# Tuning an antibody Fv against a bacterial N-acetyltransferase

The binder covers a face of a bacterial N-acetyltransferase built mainly from β-strands, where acidic side chains lie between a polar, partly basic patch and a hydrophobic one. All structures and binding effects here are inferred by computation, not observed.

Target sequence: MIQFVMELENKRVVAYDHQKVIGEVTFSPSPTLWIADHTEVDPSYKGQRIGNQMVQKLVEEARKEGVKILPLCPFAAAEFKKNPSYGDVLK

Starting Fv: VH: QVQLQQSGADLVRPGASVKLSCTASGFTVTTTYLHWVKQRPEQGLEWIGRIIHLVNLTKYAPKFQDKATLTADTSSNTAYLQLSSLTSEDTAVYYCGRGHQLDSWGQGTTLTVSS VL: DIVMTQSQKLMSTSVGDRVSITCKASQIIIHKVAWYQQKPGQSPKPLIYLASYRHTGVPDRFTGSGSGTDFTLTINNVQSDDLADYFCLQYFELPYTFGAGTKLELK

Predicted complex (target, then binder):
């Protein structure tokens, strides 16, 4: 089972397959804004919606913290465009 | 296809200001991190700062806070580095770079500050 | 600021050799390291990002490894075209910082 974890101290949402890191979405945090600036997924996990779920986790965490997201990286930008429900945290 | 084209070499006098340019093709310069890096033979590569023009956010290395000003222009797809109060220490090659990990670099602009 | 230390300024090698260039961070940066190749009169060329991922078009003989604080760029089967300066970059936090570089030369 793949787990999606906010690691605020490491400025990323990370995907784990057990103990193996298989993806991350990194962000540059500030008190009111998180800039999502890189998305990477292990190529052997392509087609399993890992990136989509990492962005979803980032959105959930931003809601909890009351911050907005600037989806700077192309993958995150596309996810926000495809998911109007993320608009409450879109900068 | 991604390219960053920088302005040509410049020779300026101490105390002047200069504005270096970096024009993008294959992407929109104002919606990405756009960085500037200084290179001198004895001091290596030094990160000056970065800009995200879309949200008017710039960040500078502390040593460049009072030396450098980063701007960008959407209509010309061009980023700028302005250097003020030039001294011989500003003689260097200046690069622009794109993205979170500087995955594309311009060809560099040689700036010479000389009396 | 995070200091990136490349302890070897100059390394001499021969075509066909295996060379390892090291870079040490002054604090944990996970794997937010990039490596660049630079030849005289040219801009830096991206080789490696996230400590171990090759950029498109970079030959397989270039490999990156390490995490945390200790990072290595390994060049297997060195070619004459690989003679250049090599720099590490940390991009974990601002300001971004580069190593001082390692020049690889033919012996």

Numbering is sequential along each chain, and binder residues are marked VH or VL. Each candidate is compared with the parent sequence, the best design so far.

## VH T32M and H100S, VL I30H

What follows from methionine in CDR-H1, serine in CDR-H3 and histidine in CDR-L1?

The candidate ranks far worse, with no reliable binding arrangement. In the parent sequence, VH H100 rests against target D37 and H38, VL I30 meets target N10, and VH T32 grazes target L72. No single change can be blamed.

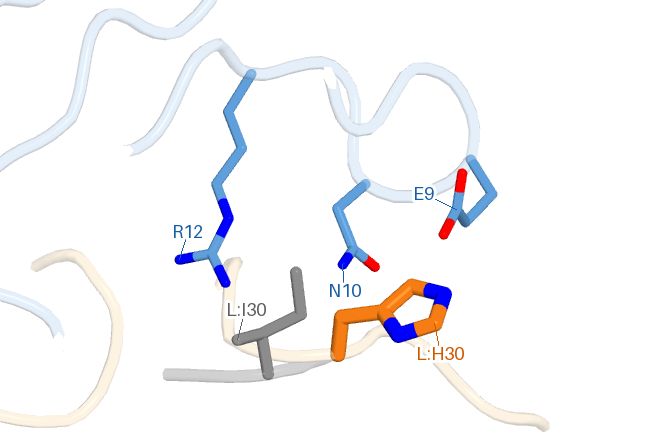
VL I30H beside target E9, N10 and R12, with the old side chain gray, the new one orange and the target blue. Each close-up shows one of several predicted models, with close polar atoms joined by dashes; the text goes by what most predictions agree on, which may be fewer bonds.

## VL I30H, K32Q, Y53V and E93Q

How do four changes across the VL loops fare?

They rank far worse, and the complex becomes uncertain. Glutamine cannot reproduce the salt bridge from VL K32 to target E24, which may matter. The VL I30 contact is also altered, while VL Y53 and E93 only skim the target to begin with.

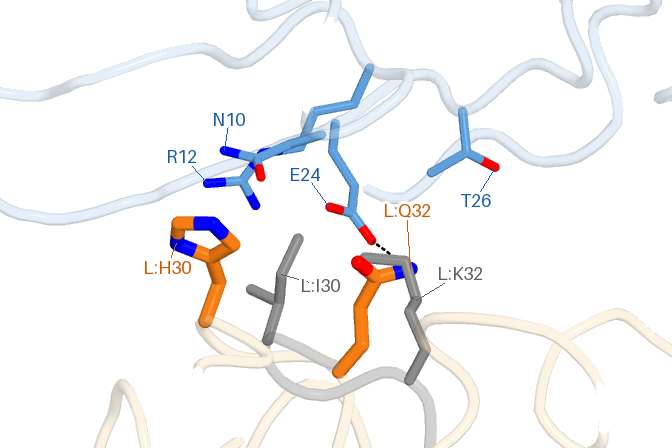
VL I30H and K32Q with target N10, R12, E24 and T26.

## VH T31I, VL H31G, L50F and F92W

What about larger side chains in CDR-H1, L2 and L3, plus glycine in CDR-L1?

Predicted binding is far weaker, without a dependable placement. Both position 31 residues are peripheral, but VL L50 lies against target E40 and VL F92 against target N10 and K11. Extra bulk may crowd those contacts.

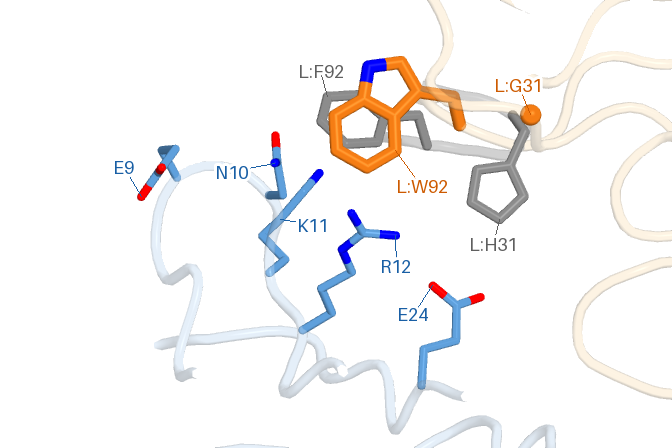
VL F92W and H31G with target E9, N10, K11, R12 and E24.

## VH T31N, VL H31T and Y53K

Where do polar replacements in CDR-H1 and L1, with lysine in CDR-L2, leave the design?

It ranks better and becomes the parent sequence. VH N31 still grazes target L72, VL T31 gives up faint contacts with target R12 and E24, and VL K53 brushes target E40. Lysine may suit this acidic neighborhood, but the contacts do not explain the gain.

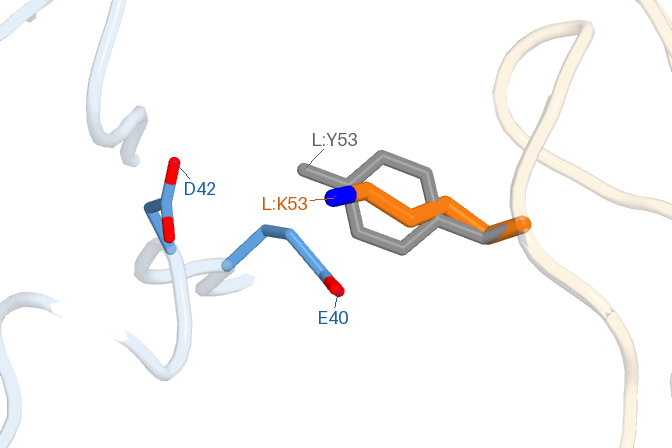
VL Y53K near target E40 and D42.

## VL L50I

Does moving a side-chain branch in CDR-L2 matter?

The ranking is about the same, so leucine stays. Both isomers lean on target E40, suggesting that the site tolerates either shape.

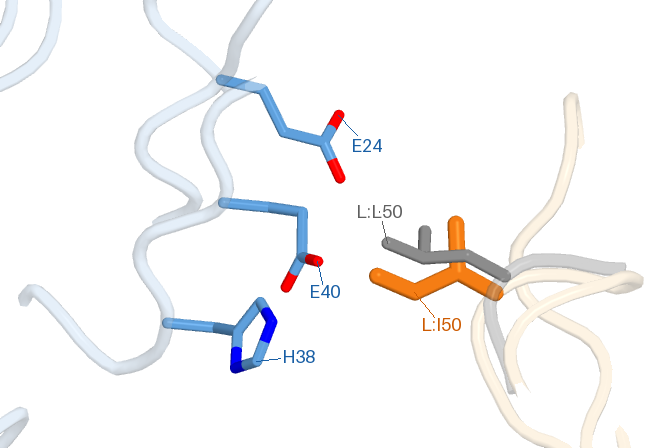
VL L50I with target E24, H38 and E40.

## VH Y33A and R50S, VL K32R

What if CDR-H1 and H2 side chains shrink while CDR-L1 gains arginine?

This ranks far worse and yields no trustworthy complex. VH Y33 normally hydrogen-bonds to target D37 and lies against target L72, and alanine is too small for either job. The light touch of VH R50 on target S28 and the VL K32 salt bridge are also at stake.

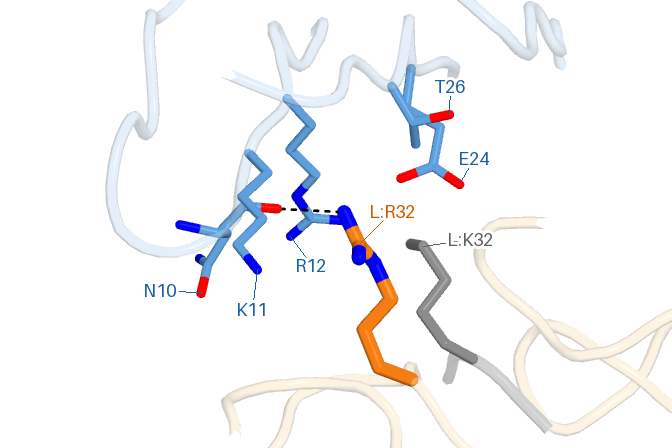
VL K32R with target N10, K11, R12, E24 and T26.

## VH T32I and Y33Q, VL F92Y

How do two CDR-H1 changes combine with an added hydroxyl in CDR-L3?

The candidate is predicted to bind far more weakly, in no settled orientation. Losing the VH Y33 ring is a plausible cause, although VH 32 near target L72 and VL 92 at target N10 and K11 change too.

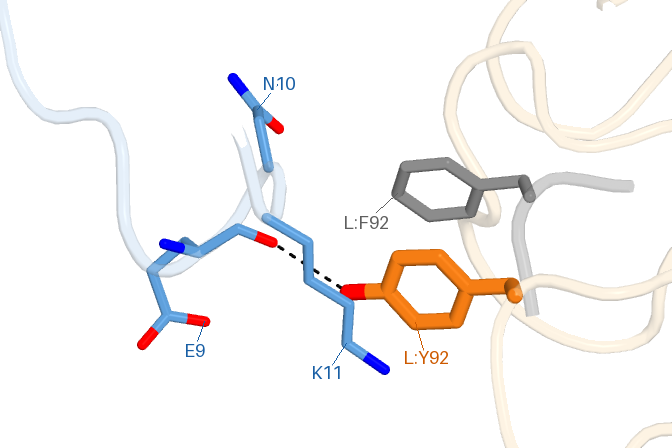
VL F92Y with target E9, N10 and K11.

## VH L54V, VL L50F, F92L and E93Q

What comes of resizing hydrophobic residues in CDR-H2, L2 and L3 while removing a CDR-L3 charge?

The result ranks far worse, and its placement is unresolved. VH L54 and VL E93 only graze target L70 and K11 respectively, so suspicion falls more on the firmer contacts at VL 50 and 92.

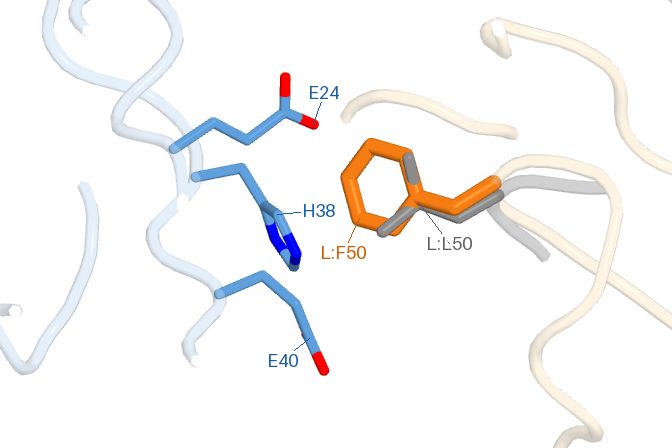
VL L50F with target E24, H38 and E40.

## VH H100S

What does serine in CDR-H3 do on its own?

It ranks worse. Histidine sits against target D37 and H38, which the shorter serine scarcely reaches. VL K32 gains contact with target T26 and VL E93 a salt bridge to target K11, but these apparently cannot compensate.

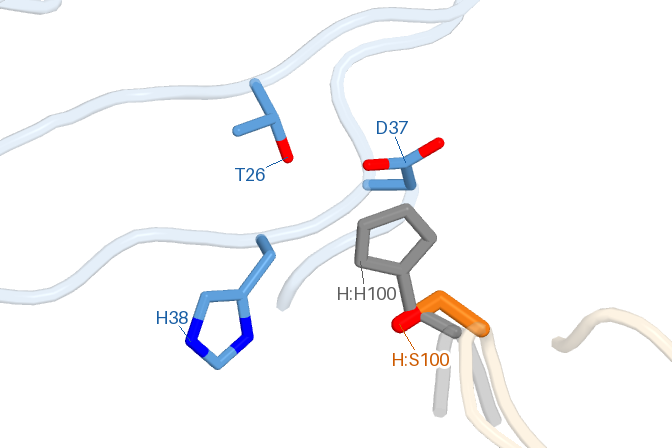
VH H100S with target T26, D37 and H38.

## VH I52V

What is the effect of trimming one carbon from CDR-H2?

The candidate is predicted to bind more tightly, and valine is carried forward. Isoleucine presses on target I35, whereas valine only brushes target I35, L70 and L72. The contacts leave the gain unexplained, though a smaller residue might let its neighbors settle.

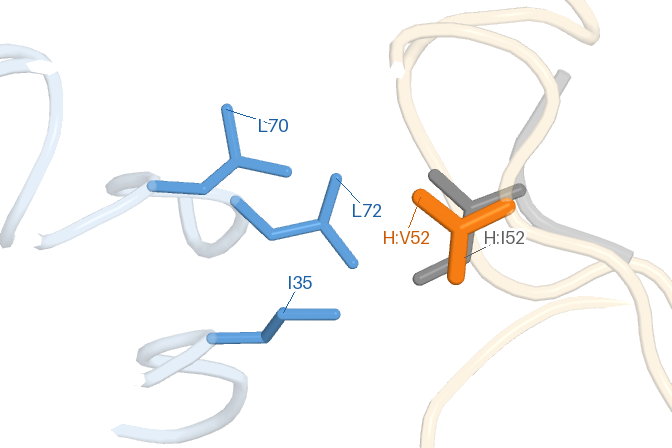
VH I52V with target I35, L70 and L72.

## VH V55F, VL I30F and K32E

How do phenylalanines in CDR-H2 and L1 fare alongside a CDR-L1 charge reversal?

They rank far worse, with no credible docking. Rings may be too large where VH V55 meets target L70 and K91 or VL I30 meets target N10. Glutamate at VL 32 would also be expected to repel target E24.

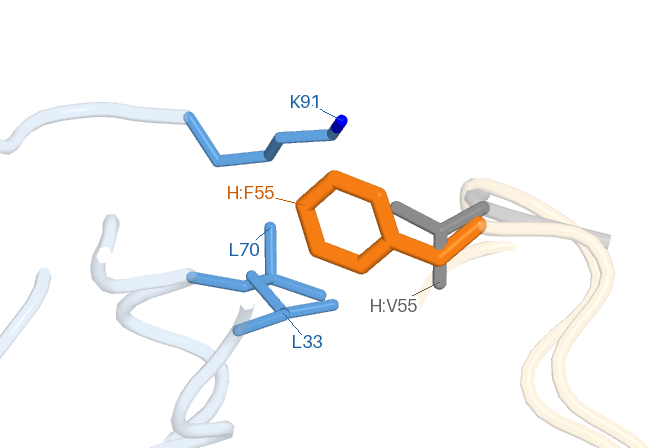
VH V55F laid onto the parent sequence's pose, with target L33, L70 and K91.

## VH Y33F, R50K and V55T, VL L50F

What happens with modest changes in CDR-H1 and H2 and a ring in CDR-L2?

Far weaker binding is predicted, and the arrangement is uncertain. Phenylalanine lacks the hydroxyl that VH Y33 offers target D37, lysine may miss the VH R50 hydrogen bond to target S28, and threonine brings polarity to target L70. Their effects cannot be separated from VL L50F.

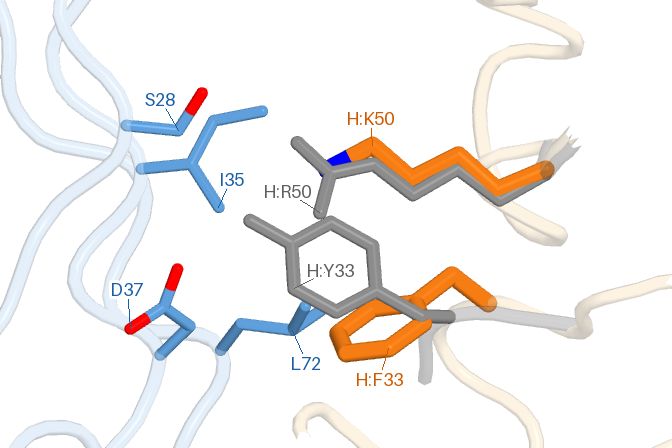
VH Y33F and R50K laid onto the parent sequence's pose, with target S28, I35, D37 and L72.

## VL F92Q

How does a polar amide compare with the ring in CDR-L3?

It ranks far worse. Phenylalanine covers target N10 and hydrogen-bonds through its backbone to target K11, while glutamine holds no lasting contact. The VL K32 salt bridge and the VH H100 contact with target H38 also vanish. Despite new contacts with target T26 and L33, this suggests that the ring helps seat the whole Fv.

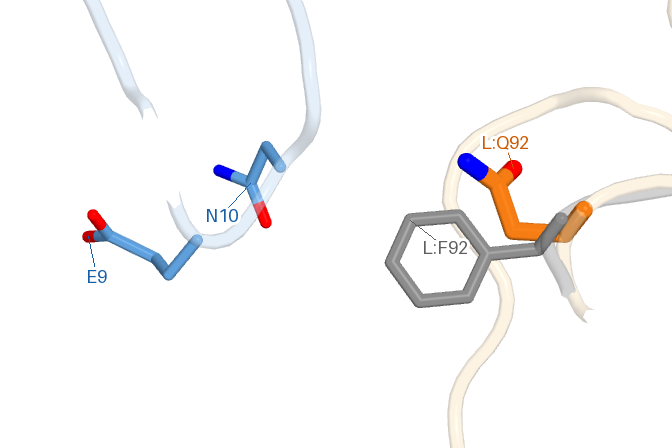
VL F92Q with target E9 and N10.

## VL L50K

What does a second lysine in CDR-L2 bring?

Binding is predicted to be weaker. Lysine replaces leucine's contact on target E40 with salt bridges to target E24 and E40. These may not repay the cost of stripping water from charged groups.

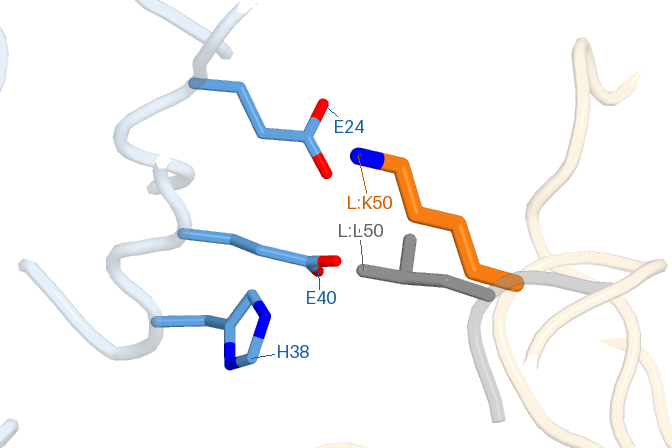
VL L50K with target E24, H38 and E40.

## VL I30S, L50K and K53N

What if that lysine comes with serine in CDR-L1 and asparagine in CDR-L2?

The combination ranks far worse. VL K50 forms the same bridges and VL N53 hydrogen-bonds to target E40, but VL S30 hardly reaches target N10, and VH H100 loses target H38. The two added changes appear to deepen the loss.

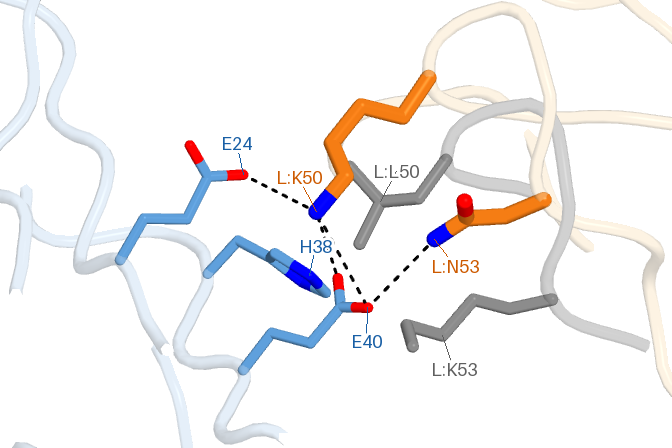
VL L50K and K53N with target E24, H38 and E40.

## VH Q101M, VL I30V, K32R and E93D

How does methionine in CDR-H3 fare with conservative changes in CDR-L1 and L3?

This candidate ranks better and becomes the parent sequence. VH M101 lies against target H38, which glutamine only grazed and VH H100 now releases. VL V30 keeps target N10, and VL D93 turns a faint contact with target K11 into a salt bridge.

VL R32 trades the bridge to target E24 for contact with target T26 and a hydrogen bond to the target N10 backbone, while remaining near the like-charged target R12. No change earns the credit alone, but the earlier loss involving VL K32R now seems more likely due to its VH partners.

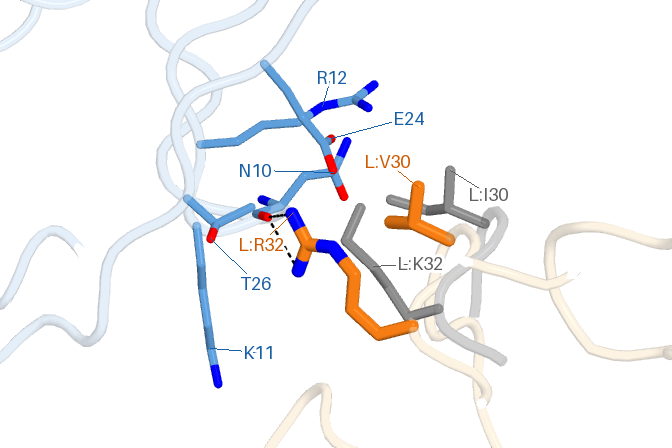
VL K32R and I30V with target N10, K11, R12, E24 and T26.

## VH Y33I and L57Q, VL V30Y and Y49N

What if tyrosines leave CDR-H1 and the VL framework, one enters CDR-L1, and CDR-H2 gains glutamine?

The design ranks worse. VH I33 keeps target L72 but loses target I35 and D37, and VL N49 drops faint contacts with target H38 and E40. VH R50 and VL L50 also lose their partners, while VH 57 stays peripheral. Gains, including VL Y30 reaching target E9, seem insufficient.

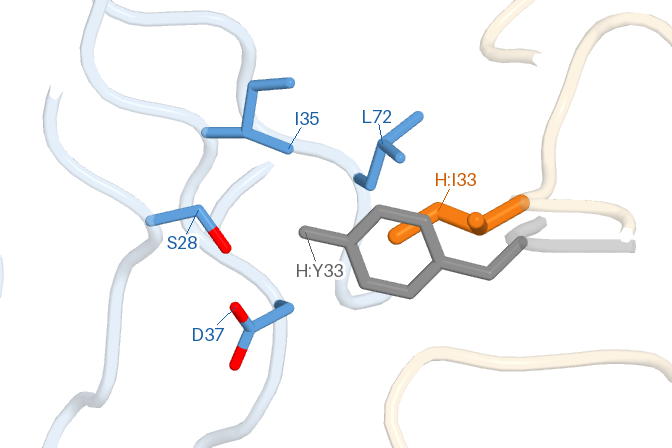
VH Y33I with target S28, I35, D37 and L72.

## VH Y33N, VL L50M and F92L

What results from asparagine in CDR-H1, methionine in CDR-L2 and leucine in CDR-L3?

Weaker binding is predicted. VL L92 preserves phenylalanine's contacts, and VL M50 touches target E24 as well as E40. VH N33 still hydrogen-bonds to target D37 but leaves target I35 and L72, and VH R50 loses target S28. The missing tyrosine ring is the likeliest cause.

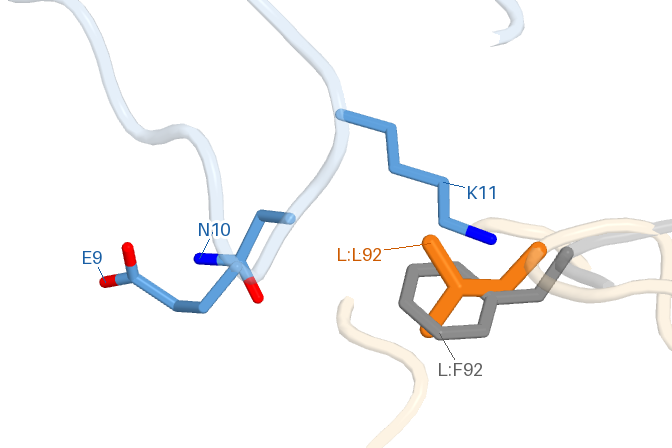
VL F92L with target E9, N10 and K11.

## The resulting design

The best design carries VH T31N, I52V and Q101M with VL I30V, H31T, K32R, Y53K and E93D. It ranks far better than the start, with a confidently predicted interface.

Final Fv: VH: QVQLQQSGADLVRPGASVKLSCTASGFTVTNTYLHWVKQRPEQGLEWIGRIVHLVNLTKYAPKFQDKATLTADTSSNTAYLQLSSLTSEDTAVYYCGRGHMLDSWGQGTTLTVSS VL: DIVMTQSQKLMSTSVGDRVSITCKASQIIVTRVAWYQQKPGQSPKPLIYLASKRHTGVPDRFTGSGSGTDFTLTINNVQSDDLADYFCLQYFDLPYTFGAGTKLELK

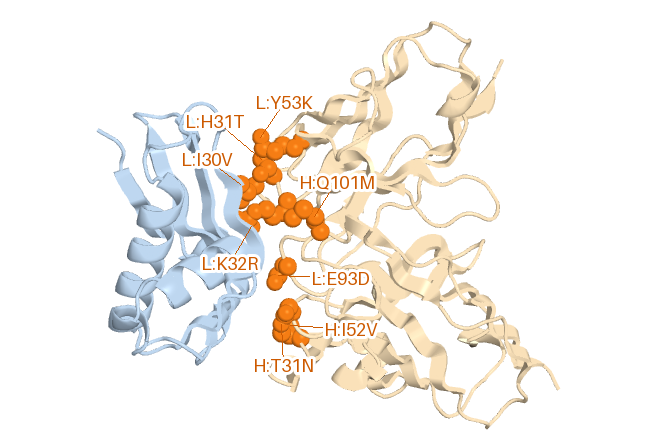
The whole final complex, target pale blue and binder pale orange, with side chains that differ from the start as orange spheres.

## What this target wants

Around target I35, D37 and L72, the predictions favor tyrosine at VH 33, supplying both a ring and a hydrogen bond, although its replacements are never tested alone. They also favor histidine over serine at VH 100 against target D37, and valine over isoleucine at VH 52. In the best design, VH R50 bonds to target S28, VH V55 meets target L70 and K91, and VH M101 covers target H38.

At target N10 and K11, the predictions favor phenylalanine at VL 92, accompanied by a small hydrophobic residue at VL 30, a positive one at VL 32 and an acidic one at VL 93. Target E40 suits leucine or isoleucine at VL 50, with lysine alongside at VL 53.

The clearest changes to avoid are glutamine at VL 92, serine at VH 100 and lysine at VL 50. Phenylalanine at VL 50 is also suspect, appearing only in combinations that rank far worse. On this surface, extra salt bridges do not by themselves mean tighter predicted binding.